# Side-chain swaps in a minibinder against a Bacillaceae phage tail protein

The starting design is a helical, 72-residue minibinder that lies across strands and loops of its target, a phage tail protein from Bacillaceae.

Target sequence: MESEALAGWLGKFEIQIMRGDQLEIVKFPNLITDAWLNTVRDATMSATPMDLQIKYIALGKDDGTILPLAPSNTRLGNEVERKVFTKIEKDGTGVVKRTVNINSAEGNFHIKEIGIFAGSVATSALNSGILVARVFYDRDKDELESINIVRTDIVGRL

Starting design: SFYSSYWKKYEKEAEEAFKKMKELLKKKDYEGLYEFIKSLKFQVLAYVFQIYFPKFSKEDKKVIREILNELL

Computed backbone of the complex, before any changes:
């Protein structure tokens, strides 16, 4: 059987941690939620415009004890803080990079989960919006470091 | 329902990949581990990282992170 090209939505993170003169880089992929895939599907079914803007990085404390990681997740288990992506750039066909800096005054807790939220209902309110992705990430951040989060979303042929 | 099959589609391959990675790590076959991870479908790798990565030892996580940093 001939393999056919499949379209898909892929996501990955690059976490850049600056502490003094030291730079640490951590890269990892993730799977997209059912909620986001269904939102994209629904947007193609209607002539009415839908807001699909991916807006917020969200940081939380749940290591899965409160809310196990699942494709059906619609929220973080324990969101503590969120920030709007400040740099948005195209990076090739179907590829967007989004960057946010979590500075020395921000995110100063033991981070256990990261989420991405989108849509018109995504506001500064914790767990608001359409959850695009949720991943576990283990970093006990303090004020001696800042973190750049570079989020890449790829809509492409699989 | 069809939408539930997205993650489910990769579940079996991801479990098999996790077992193979554990085996390669136990043998300290890091060249083999690199090539194996490189050969995985992205969705399988993503599933492994999201679900199974927390189950690796601290030492093994370091090795996997170095490989992911190179490949991603």
């Amino acid at each position: 059987m001939e393999s056919e090209a499949l379209a898909g939505w892929l996501g990955k993170f690059e976490i850049q941690i600056m502490r003094g003169d030291q730079l640490e880089i951590v890269k990892f992929p993730n799977l997209i939620t059912d909620a986001w895939l269904n939102t994209v599907r629904d947007a193609t079914m209607s002539a009415t415009p839908m807001d699909l803007q991916i807006k917020y990085i969200a940081l939380g404390k749940d290591d899965g004890t409160i809310l196990p990681l699942a494709p059906s997740n619609t929220r973080l288990g324990n969101e503590v803080e969120r920030k709007v992506f400040t740099k948005i750039e195209k990076d090739g066909t179907g590829v967007v990079k989004r960057t946010v800096n979590i500075n020395s005054a921000e995110g100063n807790f033991h981070i256990k989960e990261i989420g991405i939220f989108a849509g018109s209902v995504a506001t500064s309110a914790l767990n608001s919006g359409i959850l695009v992705a949720r991943v576990f990430y283990d970093r006990d951040k303090d004020e001696l470091e800042s973190i750049n989060i570079v989020r890449t979303d790829i809509v492409g042929r699989l | 329902s069809f939408y539930s099959s997205y993650w489910k589609k990769y579940e079996k391959e991801a479990e098999e990949a996790f077992k193979k990675m554990k085996e390669l790590l136990k043998k300290k076959d890091y060249e083999g581990l690199y090539e194996f991870i490189k050969s995985l479908k992205f969705q399988v790798l993503a599933y492994v990282f999201q679900i199974y990565f927390p189950k690796f030892s601290k030492e093994d996580k370091k090795v996997i992170r170095e490989i992911l940093n190179e490949l991603l």

All structures here are modelled, so every effect on binding is a prediction rather than a measurement.

Binder helix 3 forms the centre of the interface. Its F42 and Q43 meet target L10, while L45, A46, Y47, F49 and Q50 cover target F28 to L31. From helix 1, Y6 and W7 also close around target L31. At the binder's far end, N69 hydrogen-bonds to the backbone of target I25 and K27, and L72 rests against target K27 to P29. This design is the current lead until a variant surpasses it.

## 1. K9R and Q50V

With K9R and Q50V, interaction with the target is predicted to be disfavoured. Binder K9 only grazes target L6, but Q50 hydrogen-bonds to the backbone of target L31 and R134. Valine's side chain cannot do so, a plausible cause, although the variant has no reliable placement.

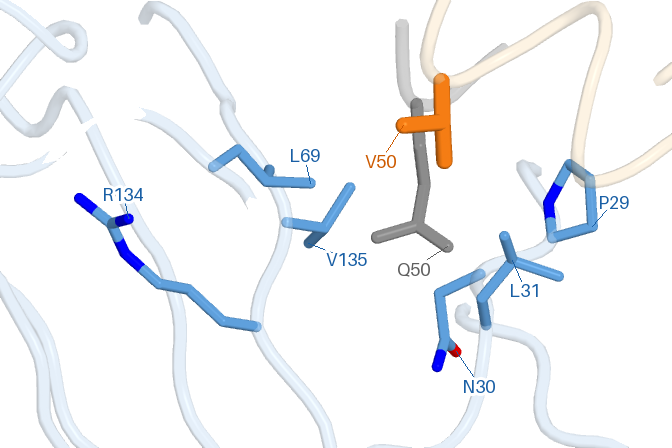
Q50V beside target L31, L69 and R134, with the old side chain gray, the new one orange and target residues blue. The close-ups each come from a single predicted structure, whose polar contacts are dashed; some don't hold up in repeat predictions, and the text doesn't count them.

## 2. Y6F, F42I and L68F

Here Y6F, F42I and L68F are examined, and modelled binding is diminished. Binder Y6 loses its hydroxyl, peripheral L68 grows, and F42 loses the ring lying against target L10 and P29. Branched isoleucine may fit there poorly, but the new geometry is uncertain.

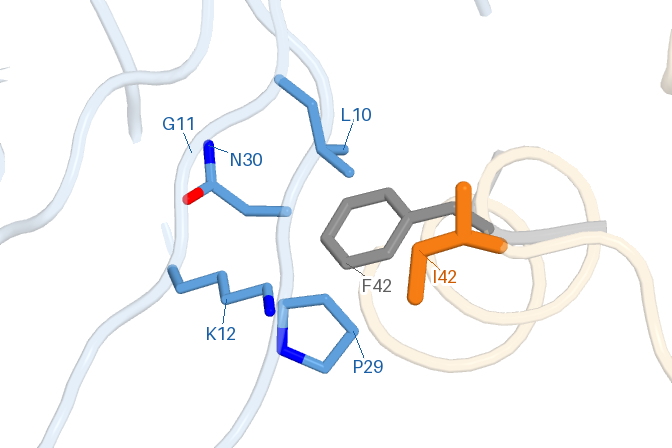
F42I beside target L10 and P29.

## 3. F42Y, A46L and L72R

The model estimates that F42Y, A46L and L72R greatly diminish binding, leaving no dependable pose. Binder A46 sits against target P29, N30 and L31, where leucine may not fit. Arginine also puts a charge where binder L72 covers target F28 and P29.

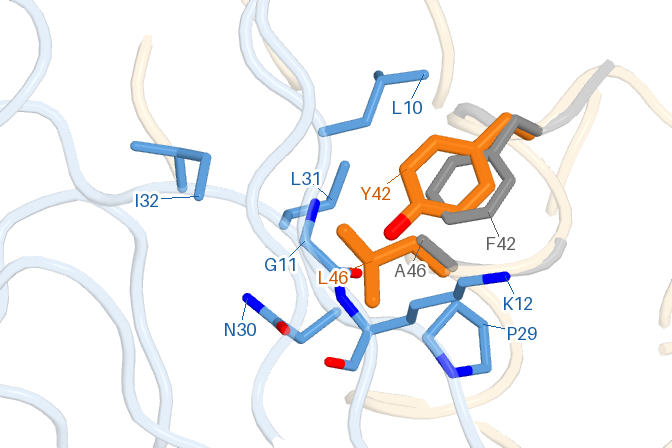
F42Y and A46L laid onto the earlier pose, near target L10 and P29 to L31.

## 4. W7V, A46F and Y47I

For W7V, A46F and Y47I, predicted engagement is sharply reduced relative to the current lead. No clear arrangement emerges. Valine cannot reproduce the hydrogen bond from binder W7 to the target I32 backbone, and phenylalanine probably crowds the alanine site.

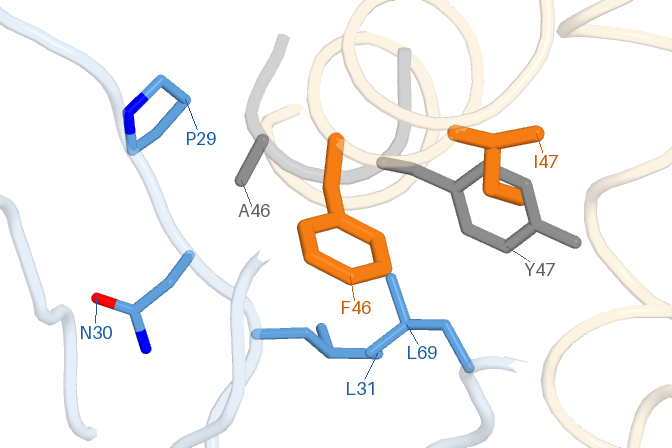
A46F and Y47I near target P29, N30 and L31.

## 5. F42L, A46G, Q50M and L68M

Computed binding strength with F42L, A46G, Q50M and L68M seems far lower than for the current lead. Glycine removes the methyl facing target P29 to L31 and may loosen the helix, while methionine lacks glutamine's hydrogen-bonding amide. Without a trustworthy pose, both explanations remain inferences.

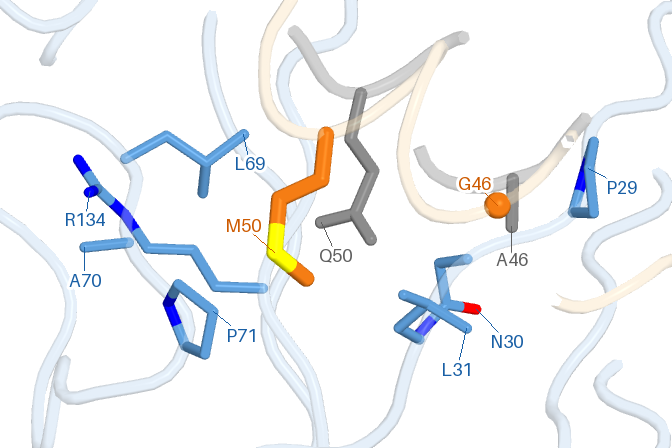
Q50M and A46G near target P29, L31 and R134.

## 6. K9G, F42L, Q43R and L45K

Together, K9G, F42L, Q43R and L45K greatly weaken predicted affinity, and placement becomes doubtful. Binder Q43 and L45 lie against target L10 and P29 respectively, nonpolar partners that probably offer the new positive charges little compensation for lost water.

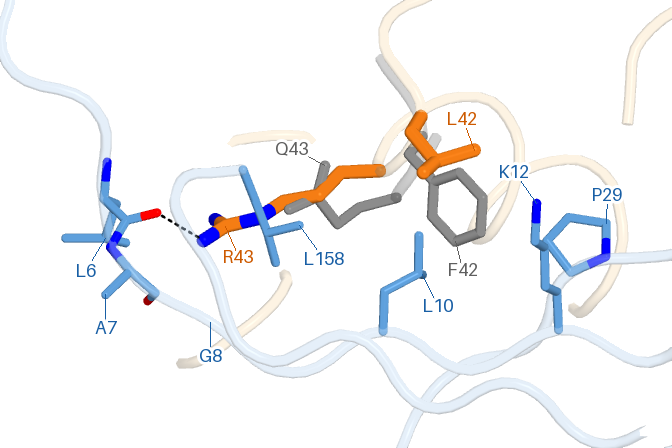
F42L and Q43R near target L10, K12 and P29.

## 7. Q43K, L45D, A46L and Y47R

Under Q43K, L45D, A46L and Y47R, interaction is expected to be strongly disfavoured. The original residues cover target L10 and P29 to L31. Adding charge and bulk against this largely hydrophobic surface may explain why no convincing complex appears.

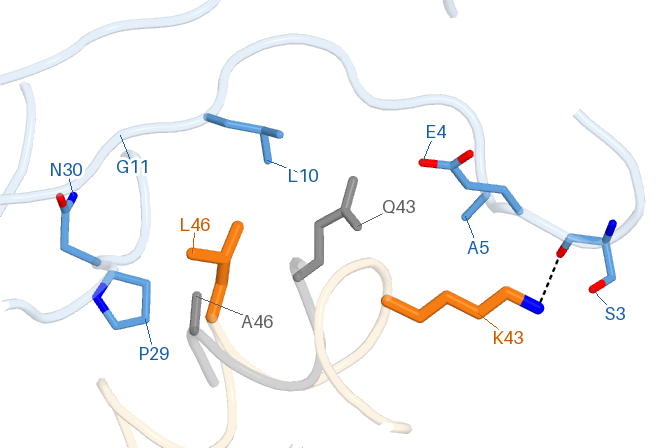
A46L and Q43K near target L10, P29 and N30.

## 8. Y3R, Y6R, Y47M and L72G

This variant combines Y3R, Y6R, Y47M and L72G, and predicted binding falls. Its orientation is unresolved, but it removes the binder's Y6 and Y47 rings from target L31 and the L72 side chain from target K27 to P29, probably thinning the hydrophobic cover.

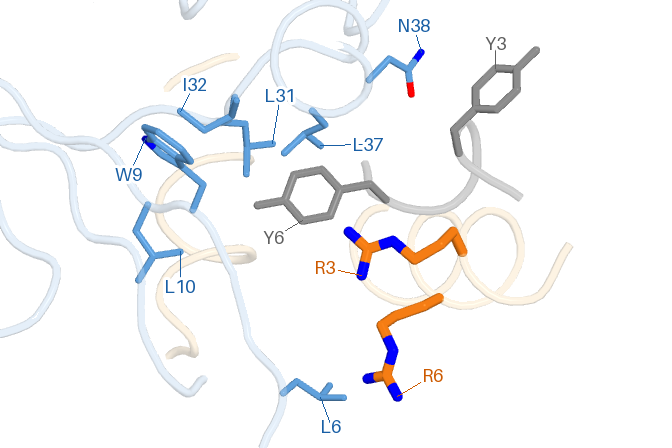
Y6R and Y3R laid onto the earlier pose, near target L31, L37 and N38.

## 9. F42K, L45I and A46S

By the model's estimate, F42K, L45I and A46S diminish binding, so the starting design remains the current lead. All the original side chains touch target P29, whose nonpolar ring may suit lysine and serine less well. The new contacts cannot be assigned reliably.

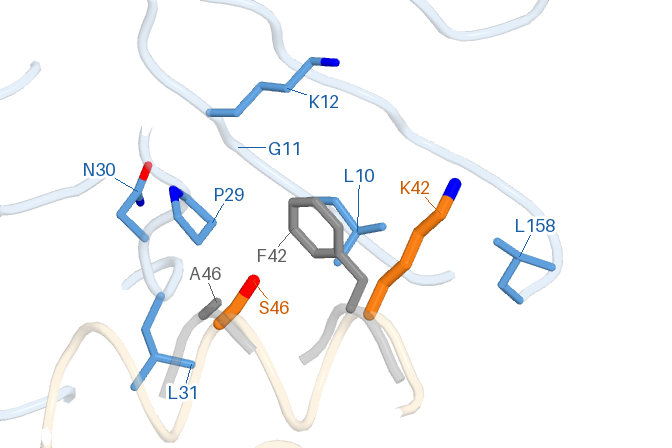
A46S and F42K near target L10, P29 and L31.

## 10. Y47L and R65Q

With Y47L and R65Q, computed engagement improves, and both swaps are carried forward. Binder R65 only brushes target V26, whereas Q65 settles against it and hydrogen-bonds to the target K27 backbone. Binder L47 keeps the contact with target L31, though Q43 loses its packing against target L10. The new bond to the strand plausibly supplies the gain, but neither swap is tested alone.

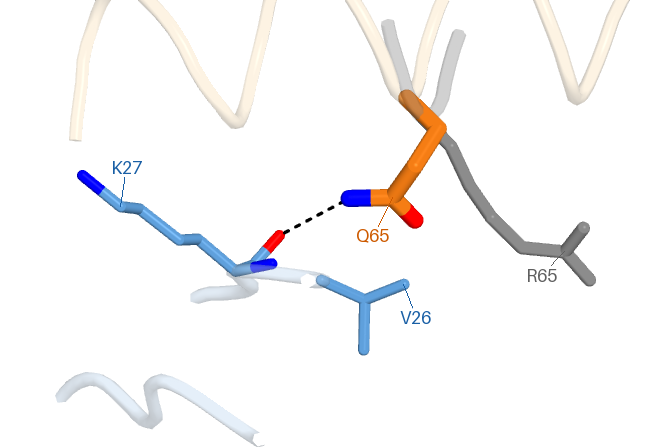
R65Q beside target V26 and K27.

## 11. Y6I, L45Y, F49L and Q50N

Modelled binding for Y6I, L45Y, F49L and Q50N seems far weaker than for the current lead, with no secure pose. Leucine may cover target F28, P29 and V135 less fully than binder F49, and asparagine may be too short to reach the target R134 backbone.

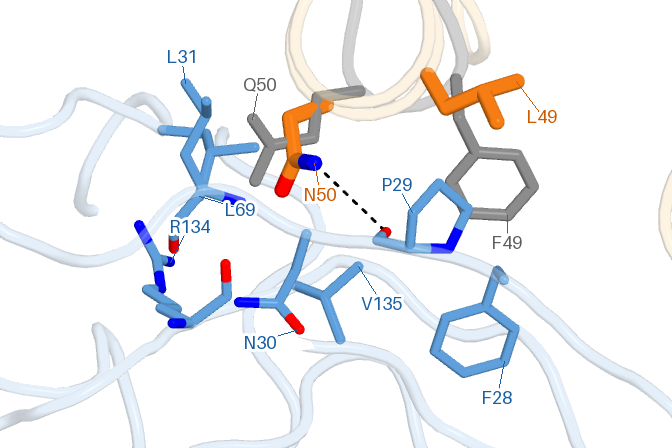
Q50N and F49L near target F28, R134 and V135.

## 12. A46L, F49V and Q65L

The swaps A46L, F49V and Q65L severely weaken expected affinity. Although the binder's position is unclear, likely causes include crowding near target P29, losing the ring against target F28, and removing the amide beside the target K27 backbone.

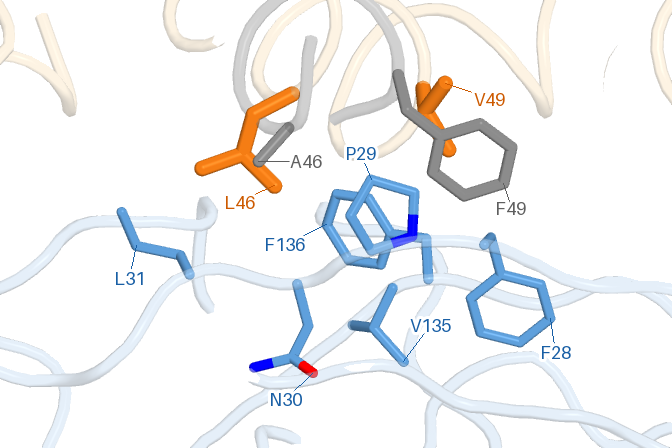
A46L and F49V near target F28, P29 and V135.

## 13. Y3S, F42W, Q43E and I51F

Under Y3S, F42W, Q43E and I51F, interaction is predicted to be favoured, and this variant becomes the current lead. Binder F51 reaches target L69, where I51 makes no lasting contact, so added hydrophobic packing may contribute. W42 retains target L10 and P29 while exchanging G11 for K12, and E43 leans on target L31. Binder position 3 stays free of steady contact, and Q50 loses its bond to target R134.

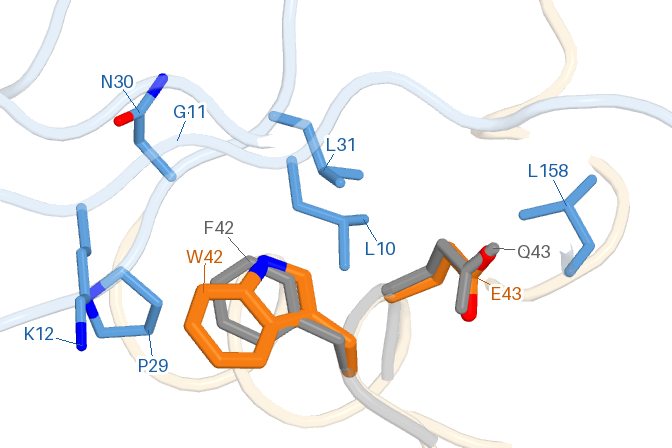
F42W and Q43E near target L10, K12, P29 and L31.

## 14. S5Y and Q65G

Next come S5Y and Q65G, which greatly diminish computed binding. Binder S5 hydrogen-bonds to target D34 and touches P71, while Q65 holds target V26 and K27. Neither replacement keeps a steady contact. Binder S3 picks up target D34 and L37, apparently without making good the loss.

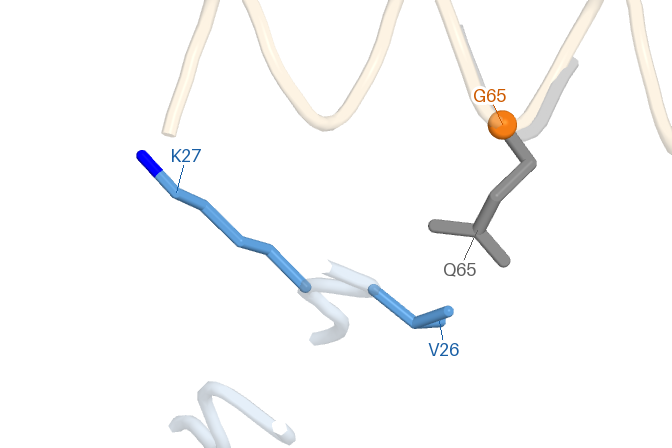
Q65G beside target V26 and K27.

## 15. E43D and F49M

The model indicates that E43D and F49M reduce binding. Binder D43 still meets target L31, but M49 only skims target P29, whereas F49 packs against both F28 and P29. The binder also shifts, suggesting that the rigid ring helps to seat it.

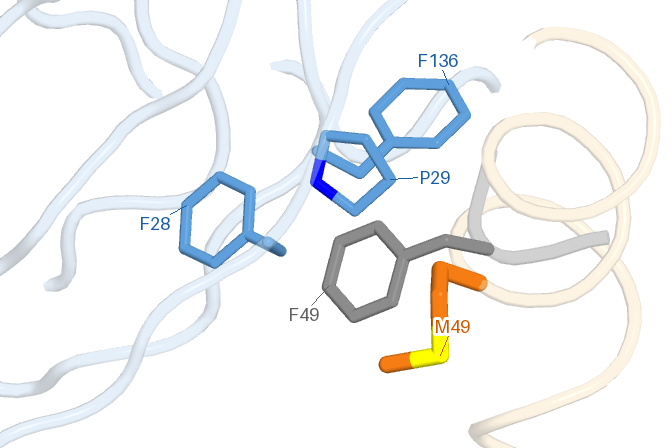
F49M near target F28, P29 and F136.

## 16. W42F, E43Q and L47Y

For W42F, E43Q and L47Y, predicted engagement improves on the current lead, and these returns to the starting residues are kept. F42 contacts target G11 in place of K12, Q43 adds target L10, and Y47 stays against target L31. Binder Q50 regains its bond to target R134, and W7 gains packing against target I32. The earlier improvements therefore probably owe more to the accompanying swaps than to W42, E43 or L47.

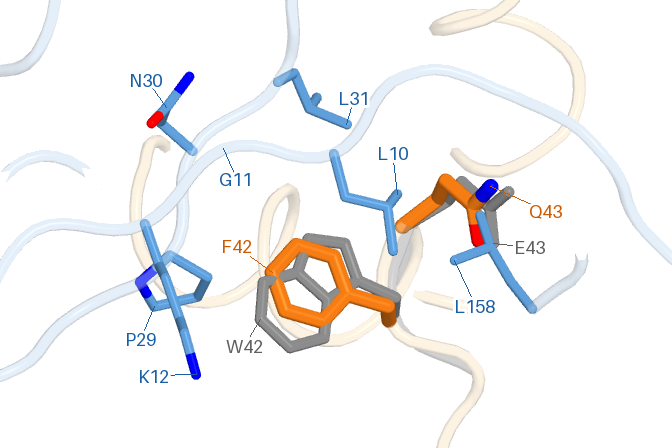
W42F and E43Q near target L10, G11, P29 and L31.

## What the target asks of a binder

Variant 16 is the best overall, with a confidently modelled interface and far better predicted binding than the start, from which it differs only by Y3S, I51F and R65Q.

Final design: SFSSSYWKKYEKEAEEAFKKMKELLKKKDYEGLYEFIKSLKFQVLAYVFQFYFPKFSKEDKKVIQEILNELL

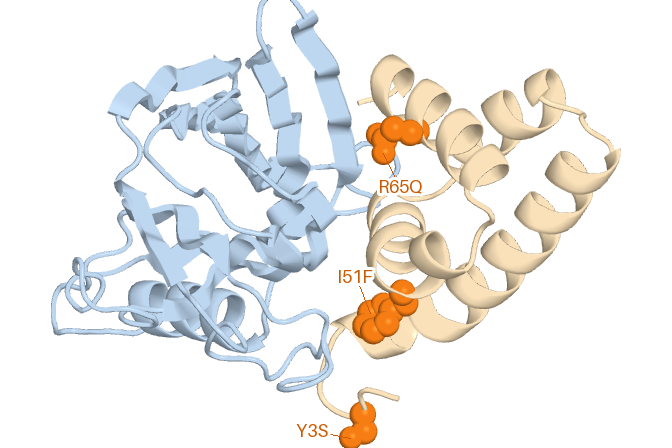
The final complex, with the target pale blue, the binder pale orange and side chains differing from the start as orange spheres.

The predictions favour a largely hydrophobic binder face over target L10 and F28 to L31: aromatic F42, Y47 and F49, aliphatic L45 and a small A46, with neutral Q43 alongside. Binder Y6, W7 and L72 extend this cover, and F51 adds a ring against target L69.

They also favour well-placed polar groups. Binder Q50, Q65 and N69 offer amides to the target backbone, and the small S5 hydrogen-bonds to target D34.

Variants fare worse when they resize binder A46, put positive charge at positions 42, 43 or 45, remove the F49 ring, or replace Q50 or Q65. Because every variant combines swaps, these preferences are inferred from recurring patterns rather than isolated effects.